# Editing a minibinder against a KTSC domain-containing protein

The target was a KTSC domain-containing protein from Verrucomicrobiota.

Target sequence: MPRQPVQSTAIAKIGYSKHRHILEIEFVNGAVYRYLDVPPAIYRGLMSAGSKAQFYDFNVKGHYRSIPIRPLQKQQVPAKNHSD

Starting binder: RKYEYYRTANVILILVKKGDDLYVDVFTNDKKIFKAVAKYVAKKAKKYGVKKVIVEVLPTADESIKKSAKLHFKESKKKKLLKKYKIKYIKNQ

Backbone model:
Amino acid sequence: MPRQPVQSTAIAKIGYSKHRHILEIEFVNGAVYRYLDVPPAIYRGLMSAGSKAQFYDFNVKGHYRSIPIRPLQKQQVPAKNHSD
Amino acid sequence: RKYEYYRTANVILILVKKGDDLYVDVFTNDKKIFKAVAKYVAKKAKKYGVKKVIVEVLPTADESIKKSAKLHFKESKKKKLLKKYKIKYIKNQ
Repeated sequence: MPRQPVQSTAIAKIGYSKHRHILEIEFVNGAVYRYLDVPPAIYRGLMSAGSKAQFYDFNVKGHYRSIPIRPLQKQQVPAKNHSD
Repeated sequence: RKYEYYRTANVILILVKKGDDLYVDVFTNDKKIFKAVAKYVAKKAKKYGVKKVIVEVLPTADESIKKSAKLHFKESKKKKLLKKYKIKYIKNQ
């Protein structure tokens, strides 16, 4: 599944499969998650959101089964929220 | 659509049934797993009555893992486990 870079302090890349309804998110800390049974409207809302991090927290996180396909690195991983 | 998720220390497996299609996503660093995966996929393809199996080996797969996936799915097709299913591979970016 190809992933597109996006502008966000927390999210680095987003991919979507319209055939499988699978949303894939790569976070800036390197973690990658797949979310199952995500409607295309949610993906479009995420891609068009002014704050992708806020949209994710409100509409995606906790709303769909999430599968960590590249978990956080073995060592201490910096928090994915990130202020700089 | 129907979703199945299976996880061990060595593999993550996601199955998505959509109509006559069974999508199979395999995440592993262990090239030895694909014989077992192909066997499990054949069982599920039979259970669901699908016509096509679409395989994606992602995203940590190096070329040796991708070759192992293709080898074992091809052998399973020859050995009648997956013979009647069209098998397609999705290129990973």

All structures here were modeled, and every effect on binding is a prediction drawn from them, not a measurement.

## R7F/L58Y/Q93L

This variant was predicted to bind far worse than the starting design, which served as the template. The model could not place it reliably, so only the old contacts offered clues. Binder R7, on strand 1, had donated a hydrogen bond to the backbone of target P68, which a phenylalanine side chain cannot do. Binder L58 had only grazed target M1 and R34, while the terminal Q93 had rested against target P2. The missing donor was a plausible cause, though not an isolated one.

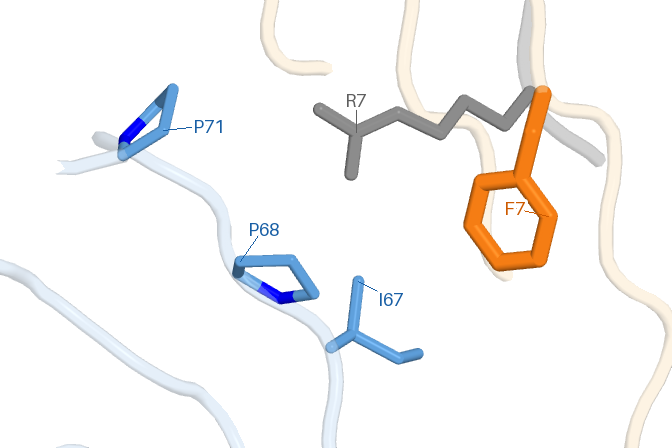
R7F near target I67, P68 and P71, with the old side chain gray, the new one orange and target residues blue. The close-ups each come from a single predicted structure, whose polar contacts are dashed; the text goes by what most predictions agree on, which may be fewer bonds.

## Y3F/D25R/L58N

The predicted effect was strongly negative, with no dependable pose. Binder D25, on strand 3, had formed salt bridges with target R20 and R34, so arginine there would replace attraction with likely repulsion. Y3F also removed the hydroxyl from a strand 1 tyrosine that had hydrogen-bonded to the backbone of target R20. L58N altered only a marginal contact. The template was retained.

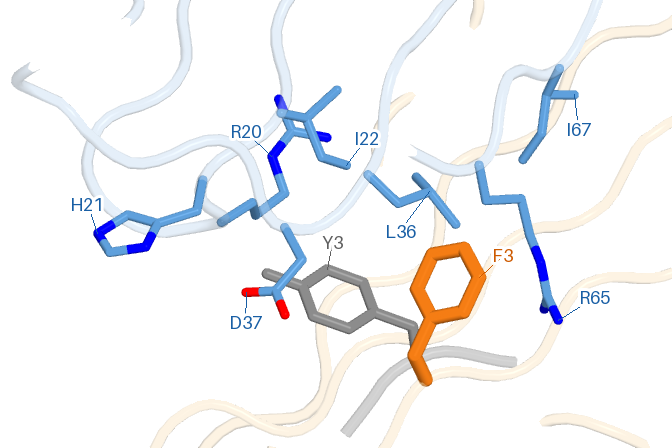
Y3F near target R20, L36 and D37.

## R1M/I12L/L58Y

Together these edits were predicted to strengthen binding. Binder M1 still lay against target R20 and H21, although it gave up the arginine's hydrogen bonds to H21 and the H19 backbone. On strand 2, L12 settled against target I67, which isoleucine had only brushed. On strand 4, Y58 reached a hydrogen bond with the backbone of target M1.

The pose shifted too. Binder K18 gained a hydrogen bond to the target H19 backbone, while binder E56 lost its salt bridge to R20 and binder Q93 left P2. Better nonpolar fit and new backbone bonds may have outweighed the losses. L58Y had also been in the first variant, a reminder that a group's outcome is no verdict on each member. This variant became the template.

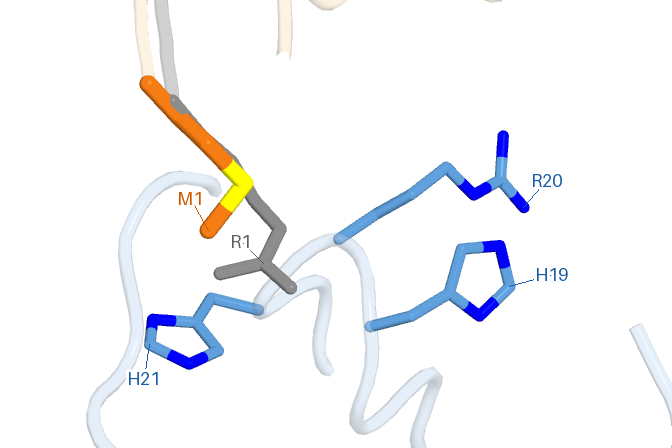
R1M beside target H19, R20 and H21.

## Y5F/Y23R/F27Y

By the model, this variant was much less likely to bind, and its position on the target was uncertain. Binder Y23, on strand 3, had lain against target H19 and R20, where an arginine would bring like charges together. The other edits were subtler, removing a hydroxyl from binder Y5, beside target R65 and I67, and adding one to binder F27, beside target R34 and I69. None was kept.

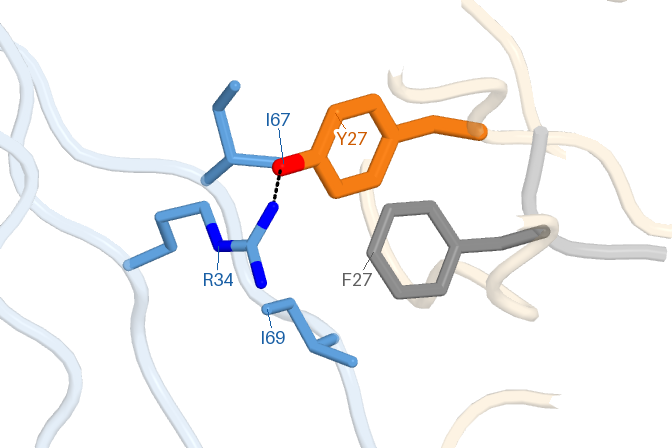
F27Y near target R34, I67 and I69.

## E4S/K18E/Y23R

Binding was predicted to weaken sharply, and no trustworthy pose emerged. Glutamate could not donate the hydrogen bond that binder K18 had made to the target H19 backbone. Serine shortened binder E4, which had touched H82 and S83 in the target's tail. Y23R again set a positive charge near target R20, making it a recurring suspect. The template stood.

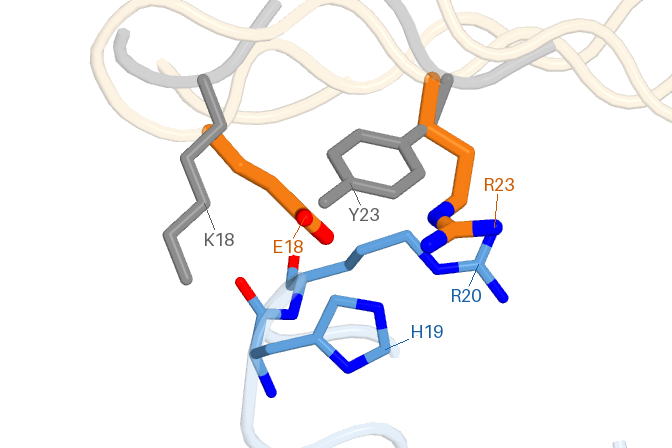
Y23R and K18E near target H19 and R20.

## Y3D/E4H/D25Y

The model predicted much worse binding and gave no reliable placement. Aspartate at binder position 3 removed the ring that had covered target L36 and D37, and put a negative charge near D37. D25Y took away the charge paired with target R20 and R34, while E4H changed a contact with the target's tail. Any of these could have contributed, and all were dropped.

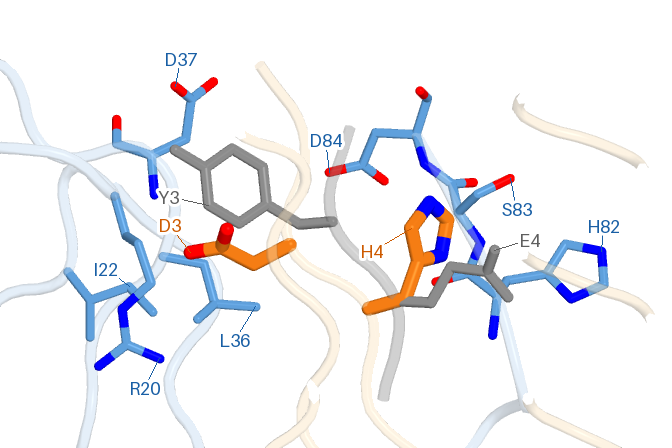
Y3D and E4H near target R20, L36, D37, H82 and S83.

## M1R/V16I/D25A

This combination had a large negative predicted effect and left the pose unresolved. M1R restored the starting residue beside target R20 and H21, and V16I enlarged a strand 2 side chain that only skimmed target R20 and I22. D25A seemed the likeliest culprit, since alanine cannot form salt bridges with the target's arginines. The template did not change.

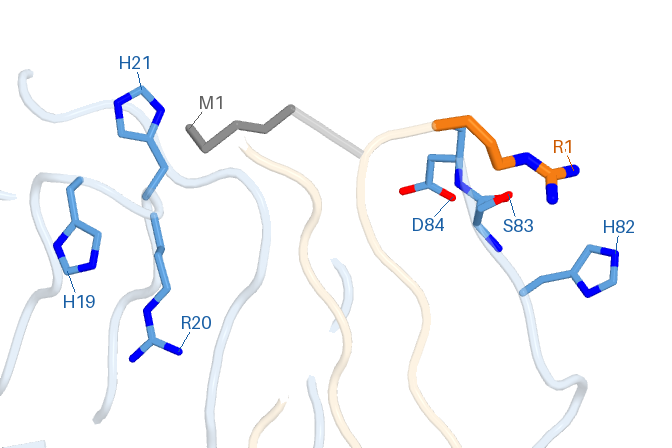
M1R near target H19, R20 and H21.

## I65V/S76L/Q93L

This variant was predicted to bind far better. At the binder's C terminus, L93 preserved the glutamine's backbone hydrogen bond to target R3 and added contacts with target R70 and L72. Leucine suits such a spot because it can nestle against both another leucine and the hydrocarbon stem of an arginine.

Binder positions 65 and 76, in helix 2, made no lasting target contact before or after. They may have acted through the binder's fold, so Q93L could not take sole credit. Its presence in the first variant also pointed suspicion there toward R7F, although the background differed. All three edits entered the template.

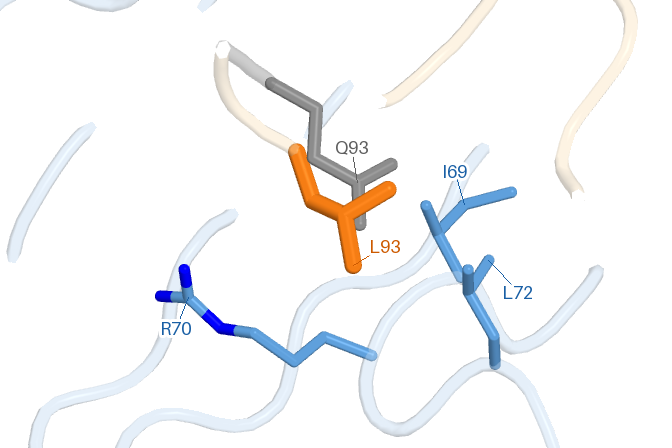
Q93L beside target I69, R70 and L72.

## Y3F/R7Q/L12I

These edits were predicted to weaken binding. Binder F3 stayed against target R20, L36 and D37 but lacked the hydrogen bond to the R20 backbone. Binder Q7 lost the arginine's bond to the target P68 backbone and found no steady partner. Binder I12 still met target I67, and the pose shifted, bringing binder I14 against target R34. The result suggested that nonpolar contact did not make up for the lost backbone bonds. The template was kept.

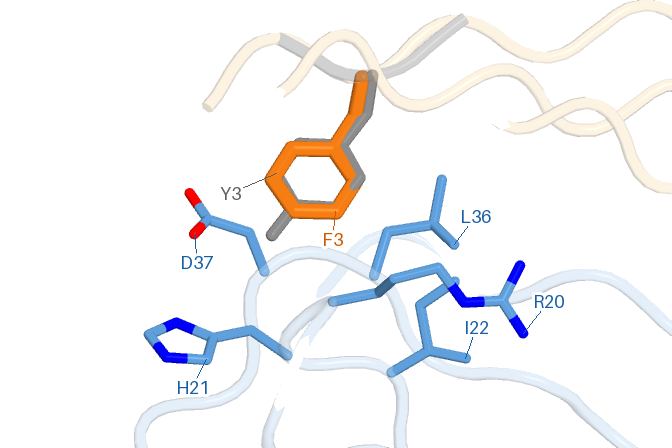
Y3F beside target R20, L36 and D37.

## Y3M/K18N/Y23W

The model rated this variant less likely to bind. Binder M3 retained target L36 but lost D37 and the bond to the R20 backbone. Binder N18 still hydrogen-bonded to the target H19 backbone, and W23 still covered target H19 and R20.

Elsewhere, binder Y5 gained a backbone hydrogen bond with target H82, E56 regained its salt bridge with target R20, and Y58 bonded to target R34, while L93 lost target R70. Y3M was the clearest local loss, so it may have driven the decline. The edits were set aside.

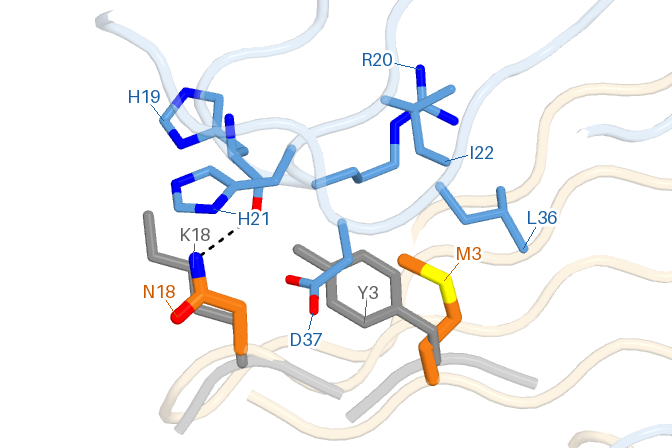
Y3M and K18N near target H19, R20, L36 and D37.

## Y5Q/A9E/L93Q

Predicted binding fell steeply, and the model could not settle on a pose. Y5Q removed the ring lying on target R65 and I67, and L93Q undid the leucine that had reached target R70 and L72. Both traded well-placed nonpolar surface for a polar amide. A9E added charge to a binder loop that only just reached target Q73. None was carried forward.

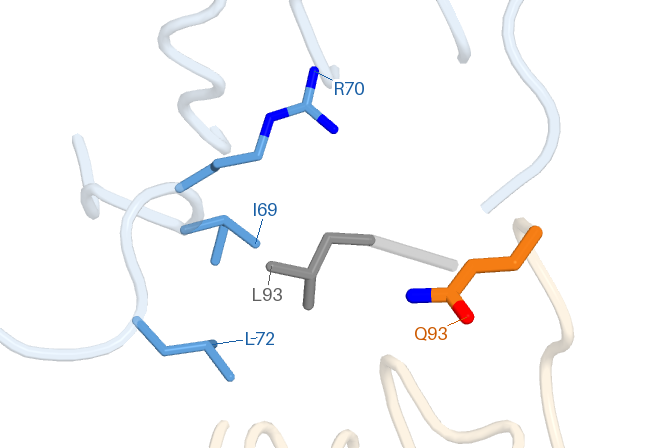
L93Q near target I69, R70 and L72.

## Y3L/Y5G/F27W

This variant was predicted to bind much worse, with no credible pose. Leucine could not reproduce binder Y3's hydrogen bond, and glycine both erased the Y5 side chain and probably loosened strand 1. Tryptophan may have been too bulky where binder F27 had fitted against target R34, I69 and L72. The template remained.

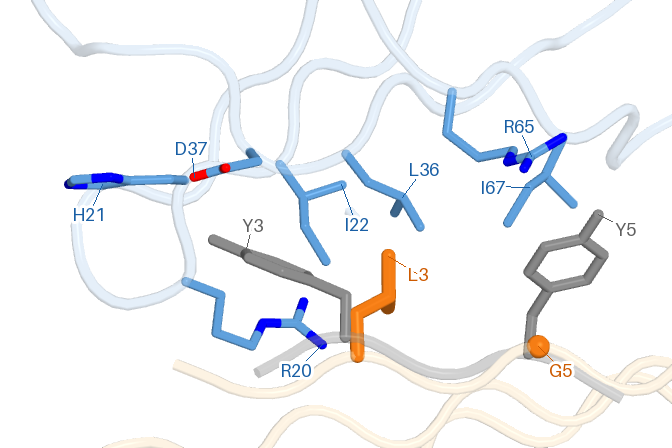
Y3L and Y5G near target R20, L36, R65 and I67.

## L12F/D25N/Y58E

The predicted effect was heavily negative, and the placement was unreliable. Asparagine nearly matches the shape of binder D25 but lacks the charge that paired with target R20 and R34. L12F put a larger ring beside target I67, and Y58E removed the tyrosine that had bonded to the target M1 backbone. Charge probably mattered at position 25, but the companion edits prevented a clean test. The variant was discarded.

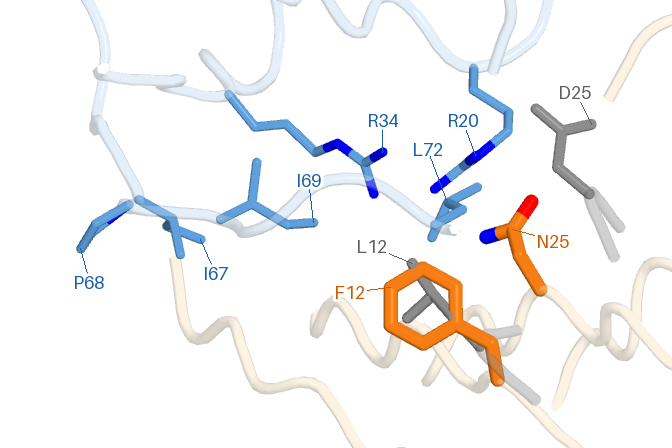
L12F and D25N near target R20, R34 and I67.

## Y5W/F27Y/T28V

The model made this variant far less likely to bind. Yet binder W5 kept target R65 and I67, reached L36, H82 and D84, and hydrogen-bonded with H82. Binder Y27 held target I69 and formed a hydrogen bond to R34 but lost L72, and V28 gave up the threonine's faint touch on L72. These contacts did not explain so large a decline: a longer set of contacts need not mean better predicted binding. The template was unchanged.

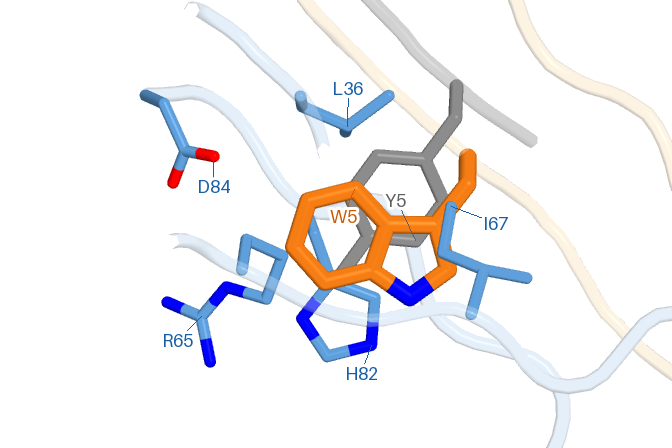
Y5W beside target L36, R65, I67, H82 and D84.

## M1Y/A9Q/F27V

These edits were predicted to weaken binding greatly. Binder Y1 maintained contact with target R20 and H21 and added a hydrogen bond to H21, while Q9 had no steady partner. Binder V27, however, only grazed target I69, where phenylalanine had spanned R34, I69 and L72. Binder Y58 also lost its bond to target M1, and L93 lost target R70. Shrinking the ring at position 27 plausibly left that patch underfilled. The edits were not adopted.

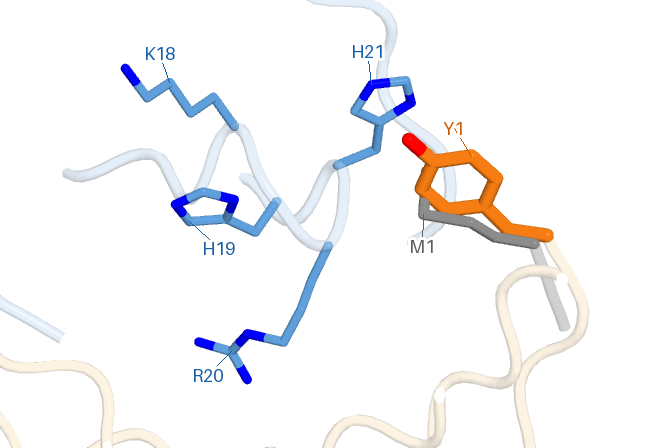
M1Y beside target K18, H19, R20 and H21.

## Y3M/K18D/E56M

Much worse binding was predicted, without a dependable pose. Y3M again removed the tyrosine bonded to the target R20 backbone. Aspartate at binder position 18, unlike lysine or asparagine, offered no side-chain donor for the target H19 backbone. E56M removed a negative charge at the fringe of target R20. Losing neighboring backbone bonds together may have been costly, and the template stayed.

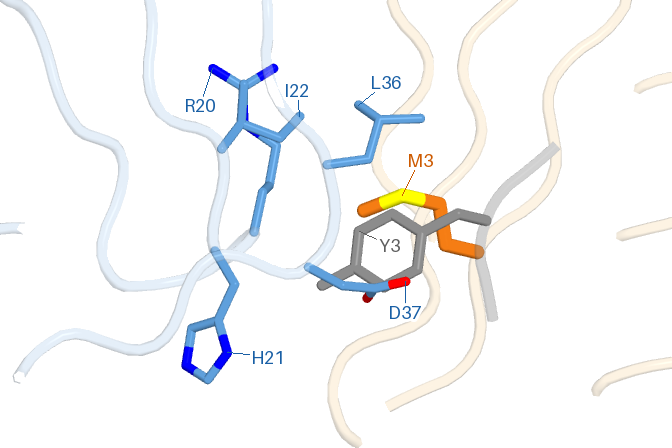
Y3M near target R20, L36 and D37.

## The final design

The best design carried R1M/I12L/L58Y/I65V/S76L/Q93L. It was predicted to bind far better than the start, with a confidently modeled interface.

Final binder: MKYEYYRTANVLLILVKKGDDLYVDVFTNDKKIFKAVAKYVAKKAKKYGVKKVIVEVYPTADESVKKSAKLHFKELKKKKLLKKYKIKYIKNL

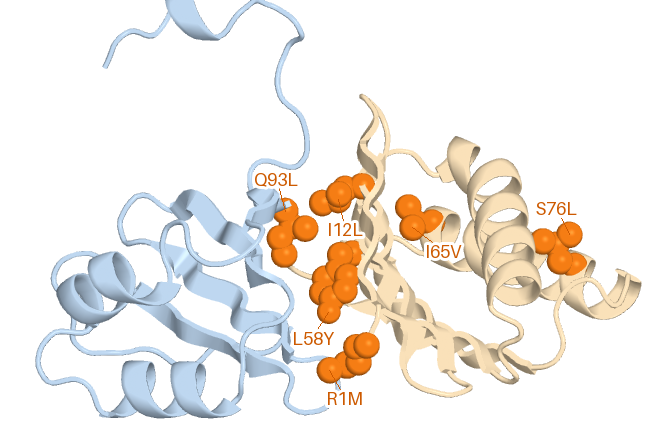
The final complex, with the target pale blue, the binder pale orange and side chains that differ from the start as orange spheres.

## What this target wants from a binder

Because edits came in groups, each positional preference is an inference. The predictions favored a negative charge at binder position 25, paired with target R20 and R34. They also favored side chains that donate hydrogen bonds to the target's backbone: binder Y3 to R20, R7 to P68, K18 to H19 and Y58 to M1.

Around these polar anchors, the predictions favored closely fitted aromatic and aliphatic residues. Binder Y5, L12 and I14 covered target I67, F27 spanned target R34, I69 and L72, and L93 met target R70 and L72. Binder M1, V16 and Y23 gathered around target R20.

The predictions argued against neutralizing or reversing D25, placing arginine at binder position 23, and removing the backbone-binding donors. They also disfavored replacing binder Y3, Y5 or F27, since every variant that did so fared worse, even with a closely related ring.